# Mutating a nanobody against AnfU

The target was AnfU, a NifU C-terminal domain-containing protein from the Azotobacter group.

Target sequence, possibly a single domain: MNTQPDLERSAAKPLTEEQRSSIITETIERLRPGLQADGGDMEIVSIDGYKVRLRLKGMCAGCTASGETLGGIRRQLMLALGENEPILVLPELPPL

Starting nanobody, numbered sequentially along the chain: EVQLVESGGGLVQAGGSLRLSCVASGISIIGNRMAWYRQPPGNERDWVATIVLSLIDYADSVKGRFTVSRDNAKNTLYLQMNSLEPEDTATYYCWDALDLIWGQGTLVTVSS

The predicted pose of the binder on its target:
């Protein structure tokens, strides 16, 4: 007996771009205090469809610690957005 | 193991109210996108409401009558259904967007 319906047969409601942006923004803001406690921070540079560009502060730019931090942020966004919502988190290089 | 268990369904007269519960185990629902769906007898499953962080959204057919809320301490999602009509008769399901899983459903029957 199948107790879980086929996802394709469900009328899953997609998120609007406004809803996605709101979820991304709120998730990032909820994560900032943890970074600030460790002497860092972050800010959103842009949200463009599934791509989120972040500037990490107080972290070694381009080092392993920065990659681990971006991976943790992406995980939290996936929790909030759900499995069927693509998300890519990218670092922004410092301006020249 | 992630599990969603709905409860609170039953028989109610038109104009009445019910509150459904969805208890989650194996995950915290605080950060997850969660939703309520319903499947009327002999019909496809329809979206009812979504909640994620501060965002709450409703299908037009239930706006003003249904309210979603959650109790983080109990890891529980609620659907308060007011002003029920026979057209609200359905099996109601809780859904978790992260694991793409459904509860087993709770039947709501609205009689005149």
């Amino acid at each position: 007996m199948n107790t879980q319906p086929d996802l394709e047969r469900s009328a899953a409601k997609p998120l609007t771009e406004e809803q996605r942006s709101s979820i991304i923004t709120e998730t990032i803001e909820r994560l900032r205090p943890g970074l600030q406690a460790d002497g860092g921070d972050m800010e959103i540079v842009s949200i463009d469809g599934y791509k989120v560009r972040l500037r990490l502060k107080g972290m070694c730019a381009g080092c392993t610690a920065s990659g681990e931090t971006l991976g943790g942020i992406r995980r939290q966004l996936m929790l909030a957005l759900g499995e069927n919502e693509p998300i890519l988190v990218l670092p922004e290089l410092p301006p020249l | 193991e992630v599990q969603l268990v709905e409860s609170g369904g039953g028989l109610v007269q038109a104009g009445g109210s019910l509150r459904l519960s969805c208890v989650a185990s194996g995950i915290s629902i605080i950060g997850n996108r969660m939703a309520w769906y319903r499947q009327p007898p002999g019909n496809e499953r329809d979206w009812v409401a979504t909640i994620v962080l501060s965002l709450i959204d409703y299908a037009d057919s239930v706006k003003g009558r249904f309210t979603v809320s959650r109790d983080n301490a109990k890891n529980t999602l609620y659907l308060q259904m007011n002003s029920l009509e026979p057209e609200d008769t359905a099996t109601y399901y809780c859904w978790d967007a992260l694991d793409l899983i459904w509860g087993q459903g709770t039947l709501v029957t609205v009689s005149s």

Every structure and every effect on binding below is a prediction model's estimate, presumably sensible but never measured.

## Trial 1: L53R

L53R, in the nanobody's CDR2, was predicted to impair binding. The leucine had rested against I23, E26 and R30 on a target helix, and with arginine the model found no reliable arrangement of the complex. Although arginine could in principle pair with E26, it probably sacrificed nonpolar contact and brought a positive charge close to R30.

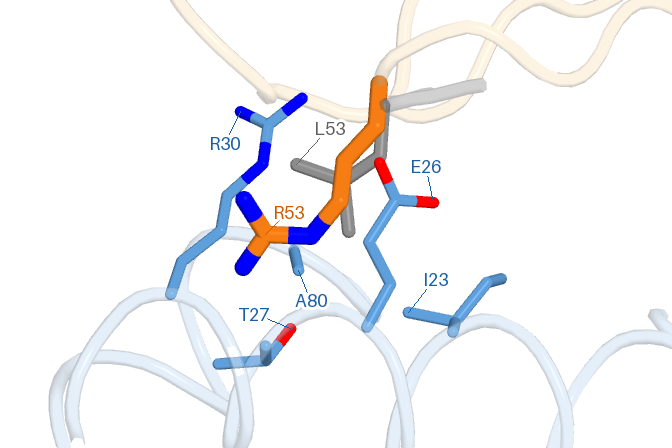
L53R overlaid on the earlier pose, with the old side chain in gray, the new one in orange and target residues I23, E26, T27, R30 and A80 in blue. These views use one predicted model apiece and draw its polar contacts as dashes; the description keeps to bonds found in a majority of the models.

## Trial 2: R33K

R33K, in CDR1, came out behind in the prediction. The arginine had lain against the target's L15, hydrogen-bonded to the backbone of L81 and formed a salt bridge with E85. The lysine variant could not be placed with confidence. Lysine keeps the charge, so arginine's longer reach and flat, hydrogen-bonding tip probably mattered too.

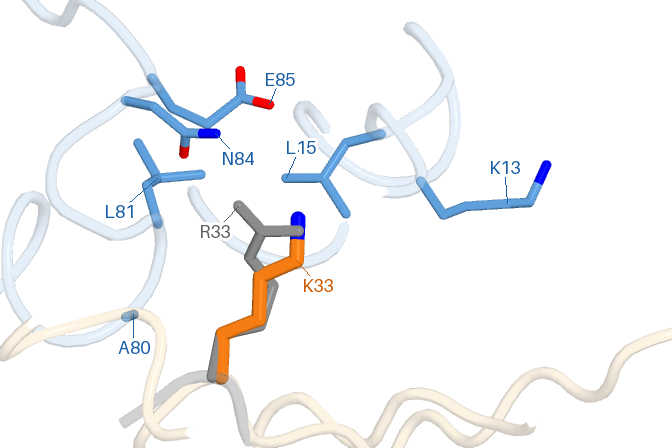
R33K overlaid on the earlier pose, with target residues K13, L15, A80, L81, N84 and E85.

## Trial 3: N32G

The CDR1 mutation N32G gave a predicted loss. The asparagine had only grazed the target's L79, yet the docking became uncertain without it. So faint a contact does not explain the result, though glycine may have loosened the loop that presents the nanobody's R33.

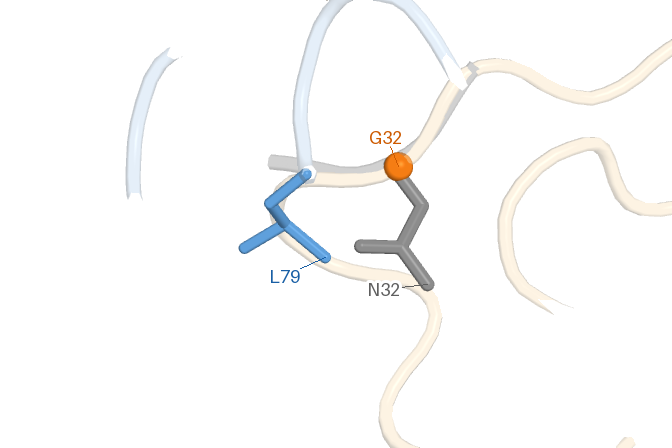
N32G beside target residue L79.

## Trial 4: A97G

In CDR3, A97G was predicted to weaken binding. The alanine had shared a backbone-to-backbone hydrogen bond with the target's E83, and the variant had no dependable binding geometry. Glycine can make the same bond, but its flexibility may have made the required loop shape harder to hold.

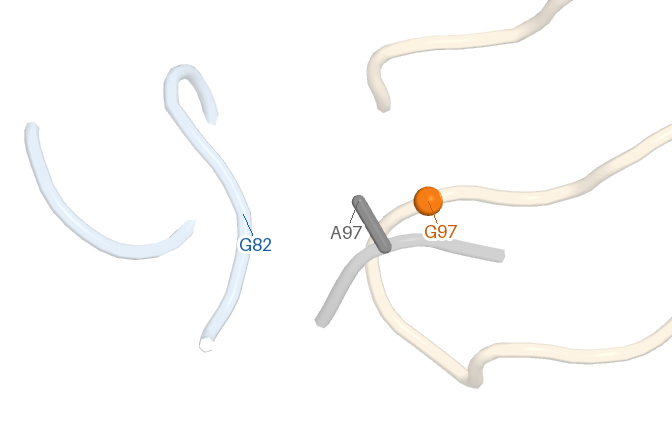
A97G beside target residue G82.

## Trial 5: L55I

L55I fell behind the starting design in the prediction. This CDR2 leucine had leaned on the target's Q19, and isoleucine left the nanobody's placement in doubt. The two side chains are alike in size and greasiness, which points to shape: isoleucine branches closer to the backbone and may have fitted the helix less well.

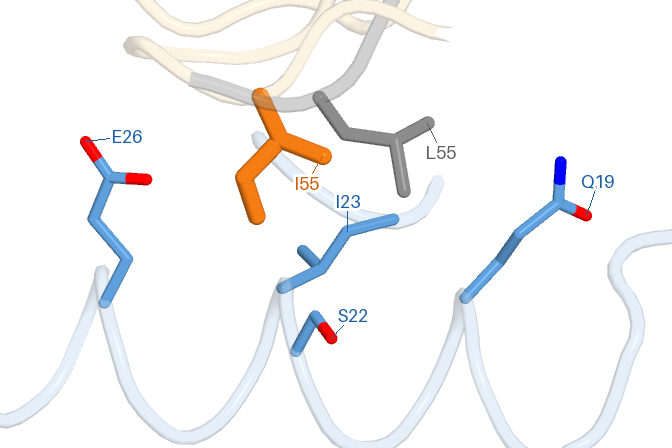
L55I with target residues Q19, S22, I23 and E26.

## Trial 6: D57G

A predicted loss followed from D57G, in CDR2. The aspartate had hydrogen-bonded to the target's Q19, and no convincing complex emerged with glycine. Losing that polar side chain, freeing the backbone, or both could have been responsible.

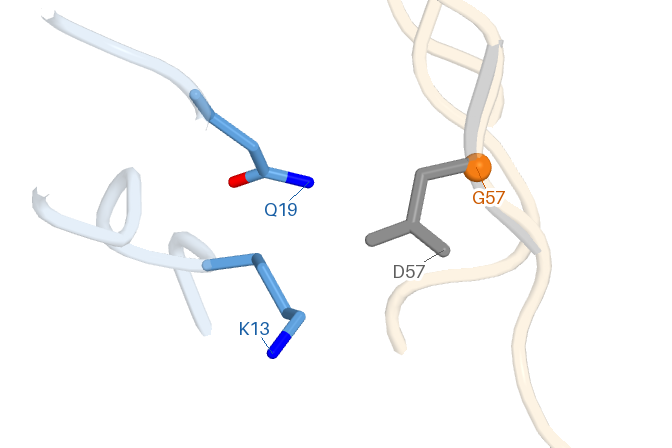
D57G overlaid on the earlier pose, with target residues K13 and Q19.

## Trial 7: A97F

A97F left predicted binding about the same, so the starting design remained the current lead. The backbone bond to the target's E83 survived while the nanobody shifted. Its N32 settled against the target's L79, its R33 made a backbone-to-backbone bond with that same leucine, and framework W47 met the target's A11. In exchange, the nanobody's D57 lost its bond to the target's Q19. Together with A97G, this suggests that backbone shape mattered more than side-chain size at position 97.

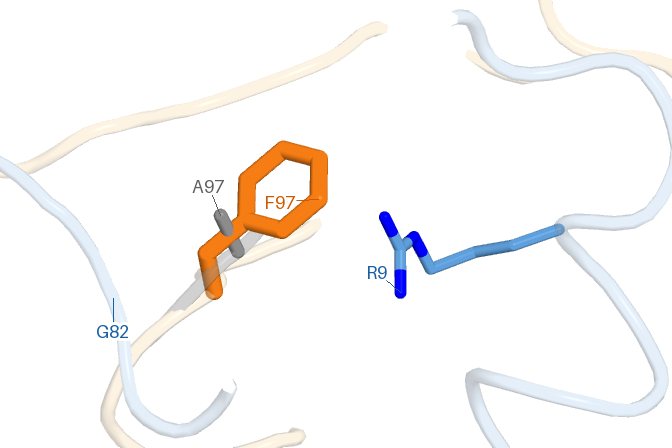
A97F with target residues R9 and G82.

## Trial 8: L53T

With L53T, the nanobody came out behind in the prediction. Where leucine had spanned the target's I23, E26 and R30, threonine gave no trustworthy pose. Shorter and more polar, it probably covered less of this patch, where even the charged residues offer nonpolar stems to lean on.

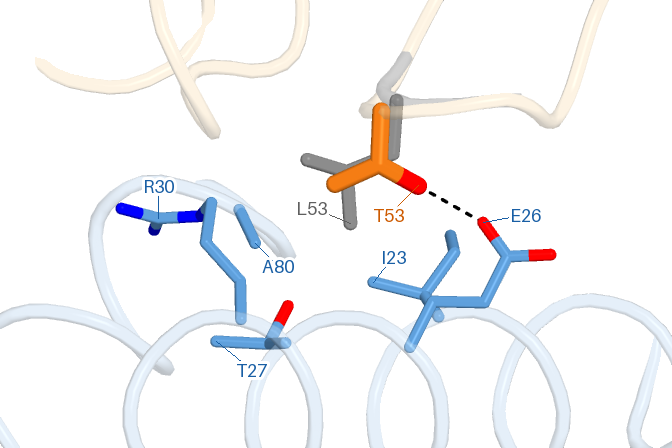
L53T with target residues I23, E26, T27, R30 and A80.

## Trial 9: V52D

V52D, in CDR2, was predicted to impair binding. The valine had nestled against the target's I23 and A80, and the model could not settle on a complex with aspartate. Burying a charge against nonpolar side chains strips away its water without offering a partner, a likely reason for the loss.

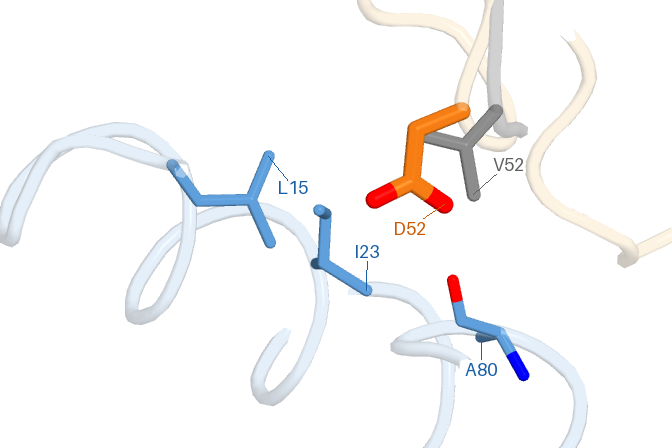
V52D overlaid on the earlier pose, with target residues L15, I23 and A80.

## Trial 10: L98P

L98P, in CDR3, produced a predicted loss. The leucine had touched the target's L79, whereas the proline variant's position was unresolved. Proline reaches less far and restricts the backbone, so it may have both weakened that contact and disturbed the nanobody's neighbouring A97.

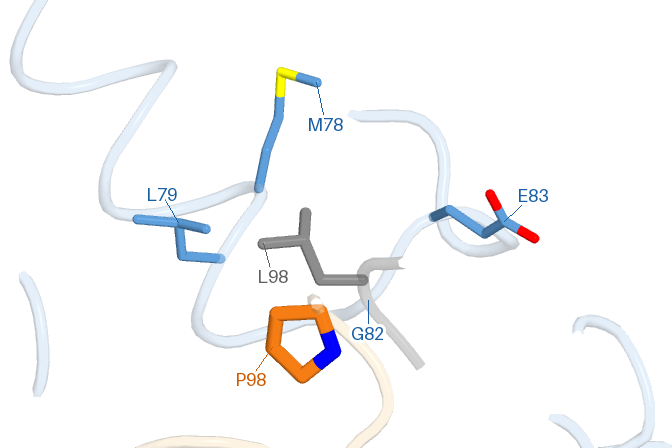
L98P with target residues M78, L79, G82 and E83.

## Trial 11: L98F

L98F brought a large predicted gain and became the current lead. Leucine had reached only the target's L79, but phenylalanine lay across M78, L79 and G82. CDR1 engaged more closely as well: N32 pressed against the target's L79, and R33 added hydrogen bonds to the target backbone at K13 and L79. The broad ring plausibly covered the nonpolar end of this helix better and helped seat the adjacent loop.

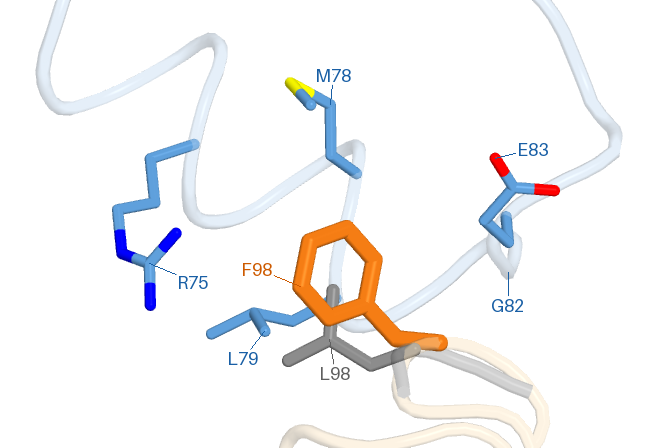
L98F with target residues R75, M78, L79, G82 and E83.

## Trial 12: L100F

Added to the L98F lead, L100F came out behind in the prediction and was dropped. In the lead, this CDR3 leucine had contacted the target's E83 and made a backbone hydrogen bond to Q4. Phenylalanine kept E83 and reached the target's L7, and the nanobody's F98 also met E83, but the Q4 bond disappeared. That bond may have been worth more than the added packing, though the contacts do not settle it.

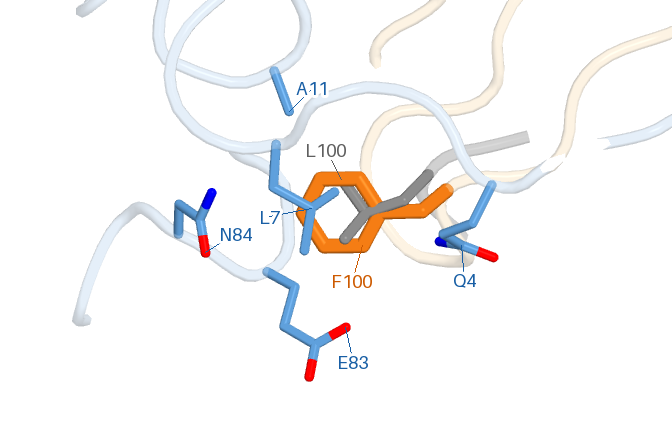
L100F with target residues Q4, L7, A11, E83 and N84.

## Trial 13: N32R

N32R was predicted to improve binding, and it joined L98F in the current lead. The asparagine had sat against the target's L79, while arginine merely brushed L79 and A80. Elsewhere, framework Y37 gained a hydrogen bond to the backbone of the target's A11. The nanobody's D57 lost a salt bridge with the target's K13, and its F98 lost touch with the target's G82. These mixed changes offer no clear explanation for the gain.

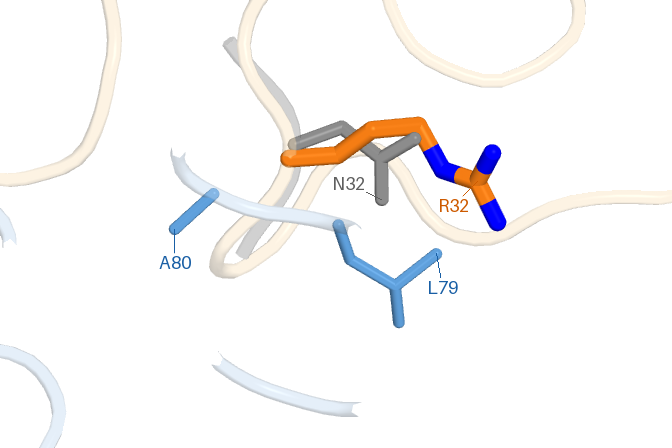
N32R with target residues L79 and A80.

## Trial 14: L53V

Against the current lead, L53V registered a predicted loss. The leucine by then lay on the target's E26 and T27, and valine held only E26, although the nanobody's R32 made firmer contact with the target's L79. With arginine and threonine also behind, position 53 appeared to need both nonpolar character and leucine's reach.

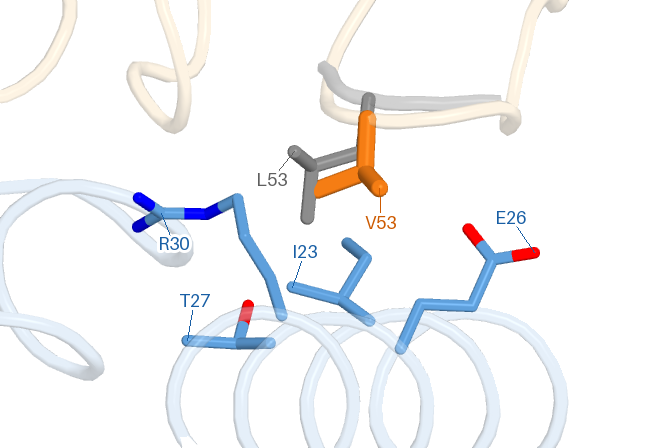
L53V with target residues I23, E26, T27 and R30.

## Trial 15: R33D

R33D caused a large predicted loss. In the lead, this arginine had bonded to the target backbone at K13, L79 and L81, rested against L15 and L81, and paired with E85. With aspartate, no credible pose remained. A short, negative side chain probably could not span this site and would be expected to repel E85.

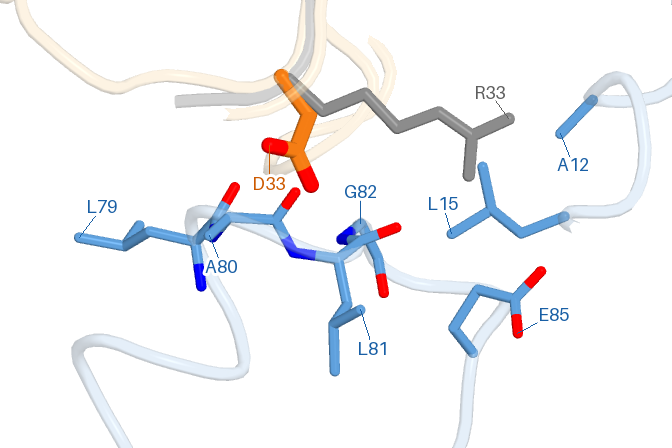
R33D overlaid on the earlier pose, with target residues A12, L15, L79, A80, L81, G82 and E85.

## Trial 16: F98Y

F98Y came out about level in the prediction and was not carried forward. Tyrosine covered the target's M78 and L79 just as phenylalanine had. The aromatic ring seemed to be the useful feature, with the added hydroxyl making little difference.

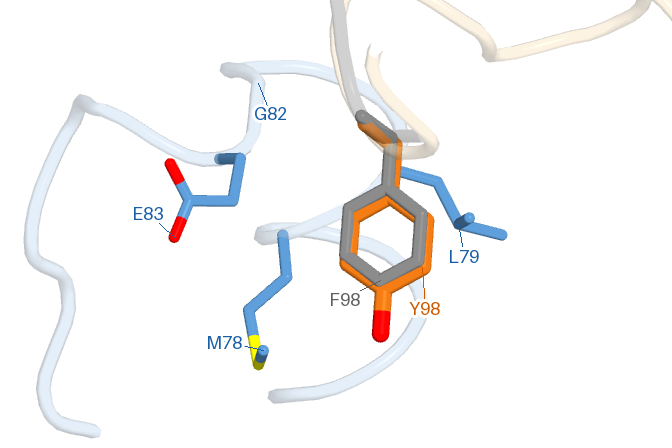
F98Y with target residues M78, L79, G82 and E83.

## Trial 17: V52I

Predicted binding was essentially unchanged by V52I, and the current lead kept its valine. Both side chains sat against the target's I23 and A80. Set beside V52D, this suggests that the site accepted a little extra bulk as long as it stayed nonpolar.

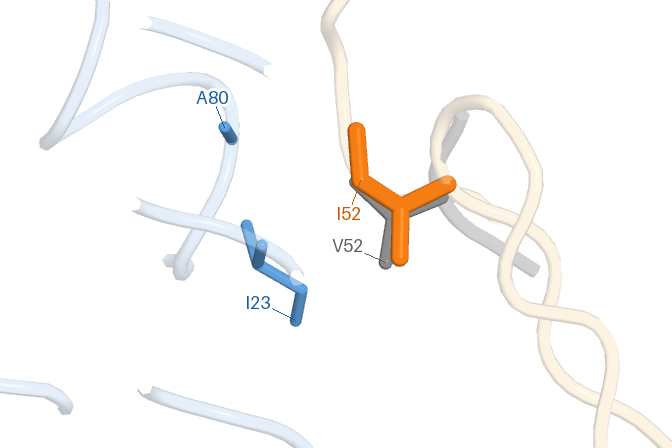
V52I with target residues I23 and A80.

## The final design

The best design overall was N32R+L98F, which came out far ahead of the start in the prediction and had a confidently modelled interface.

Final sequence: EVQLVESGGGLVQAGGSLRLSCVASGISIIGRRMAWYRQPPGNERDWVATIVLSLIDYADSVKGRFTVSRDNAKNTLYLQMNSLEPEDTATYYCWDAFDLIWGQGTLVTVSS

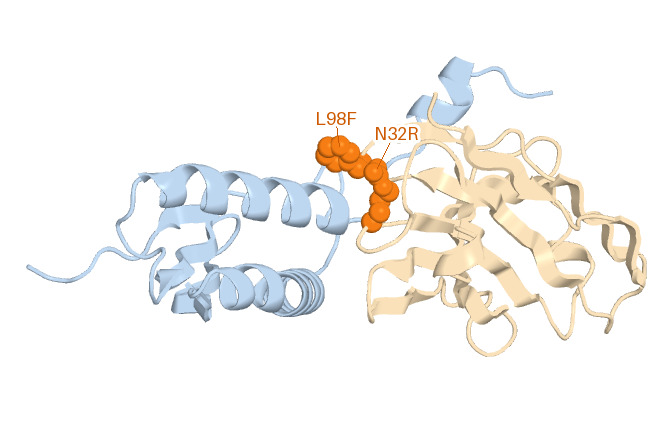
The final complex, with the target in pale blue, the nanobody in pale orange and the side chains of N32R+L98F as orange spheres.

## What this target wants from a binder

The predictions favored an aromatic ring at nanobody position 98, lying on the target's M78 and L79. Phenylalanine gave the largest predicted gain, and tyrosine served about equally well. They also favored arginine at 33, which combined packing, hydrogen bonds to the target backbone and a salt bridge with the target's E85. Arginine at 32 helped too, for reasons the contacts left unclear.

In CDR2, the preference was for well-fitted nonpolar side chains along the target helix bearing Q19, I23, E26 and T27: valine or isoleucine at 52, and leucine at 53 and 55. Around them, the nanobody's S54 and D57 hydrogen-bonded to the target's E26 and Q19, respectively. In CDR3, the backbone at 97 held the target's E83 with either alanine or phenylalanine. The nanobody's Y37, W47 and W95 met the target loop from A11 to K13, though they, like S54, were never varied.

The predictions argued against glycine at 32, 57 or 97, proline at 98, aspartate at 52 and especially at 33, and charged or shorter side chains at 53. Even R33K and L55I, conservative on paper, were predicted losses. Extra bulk was no general recipe either: the leucine-to-phenylalanine mutation that was favored at 98 was disfavored at 100.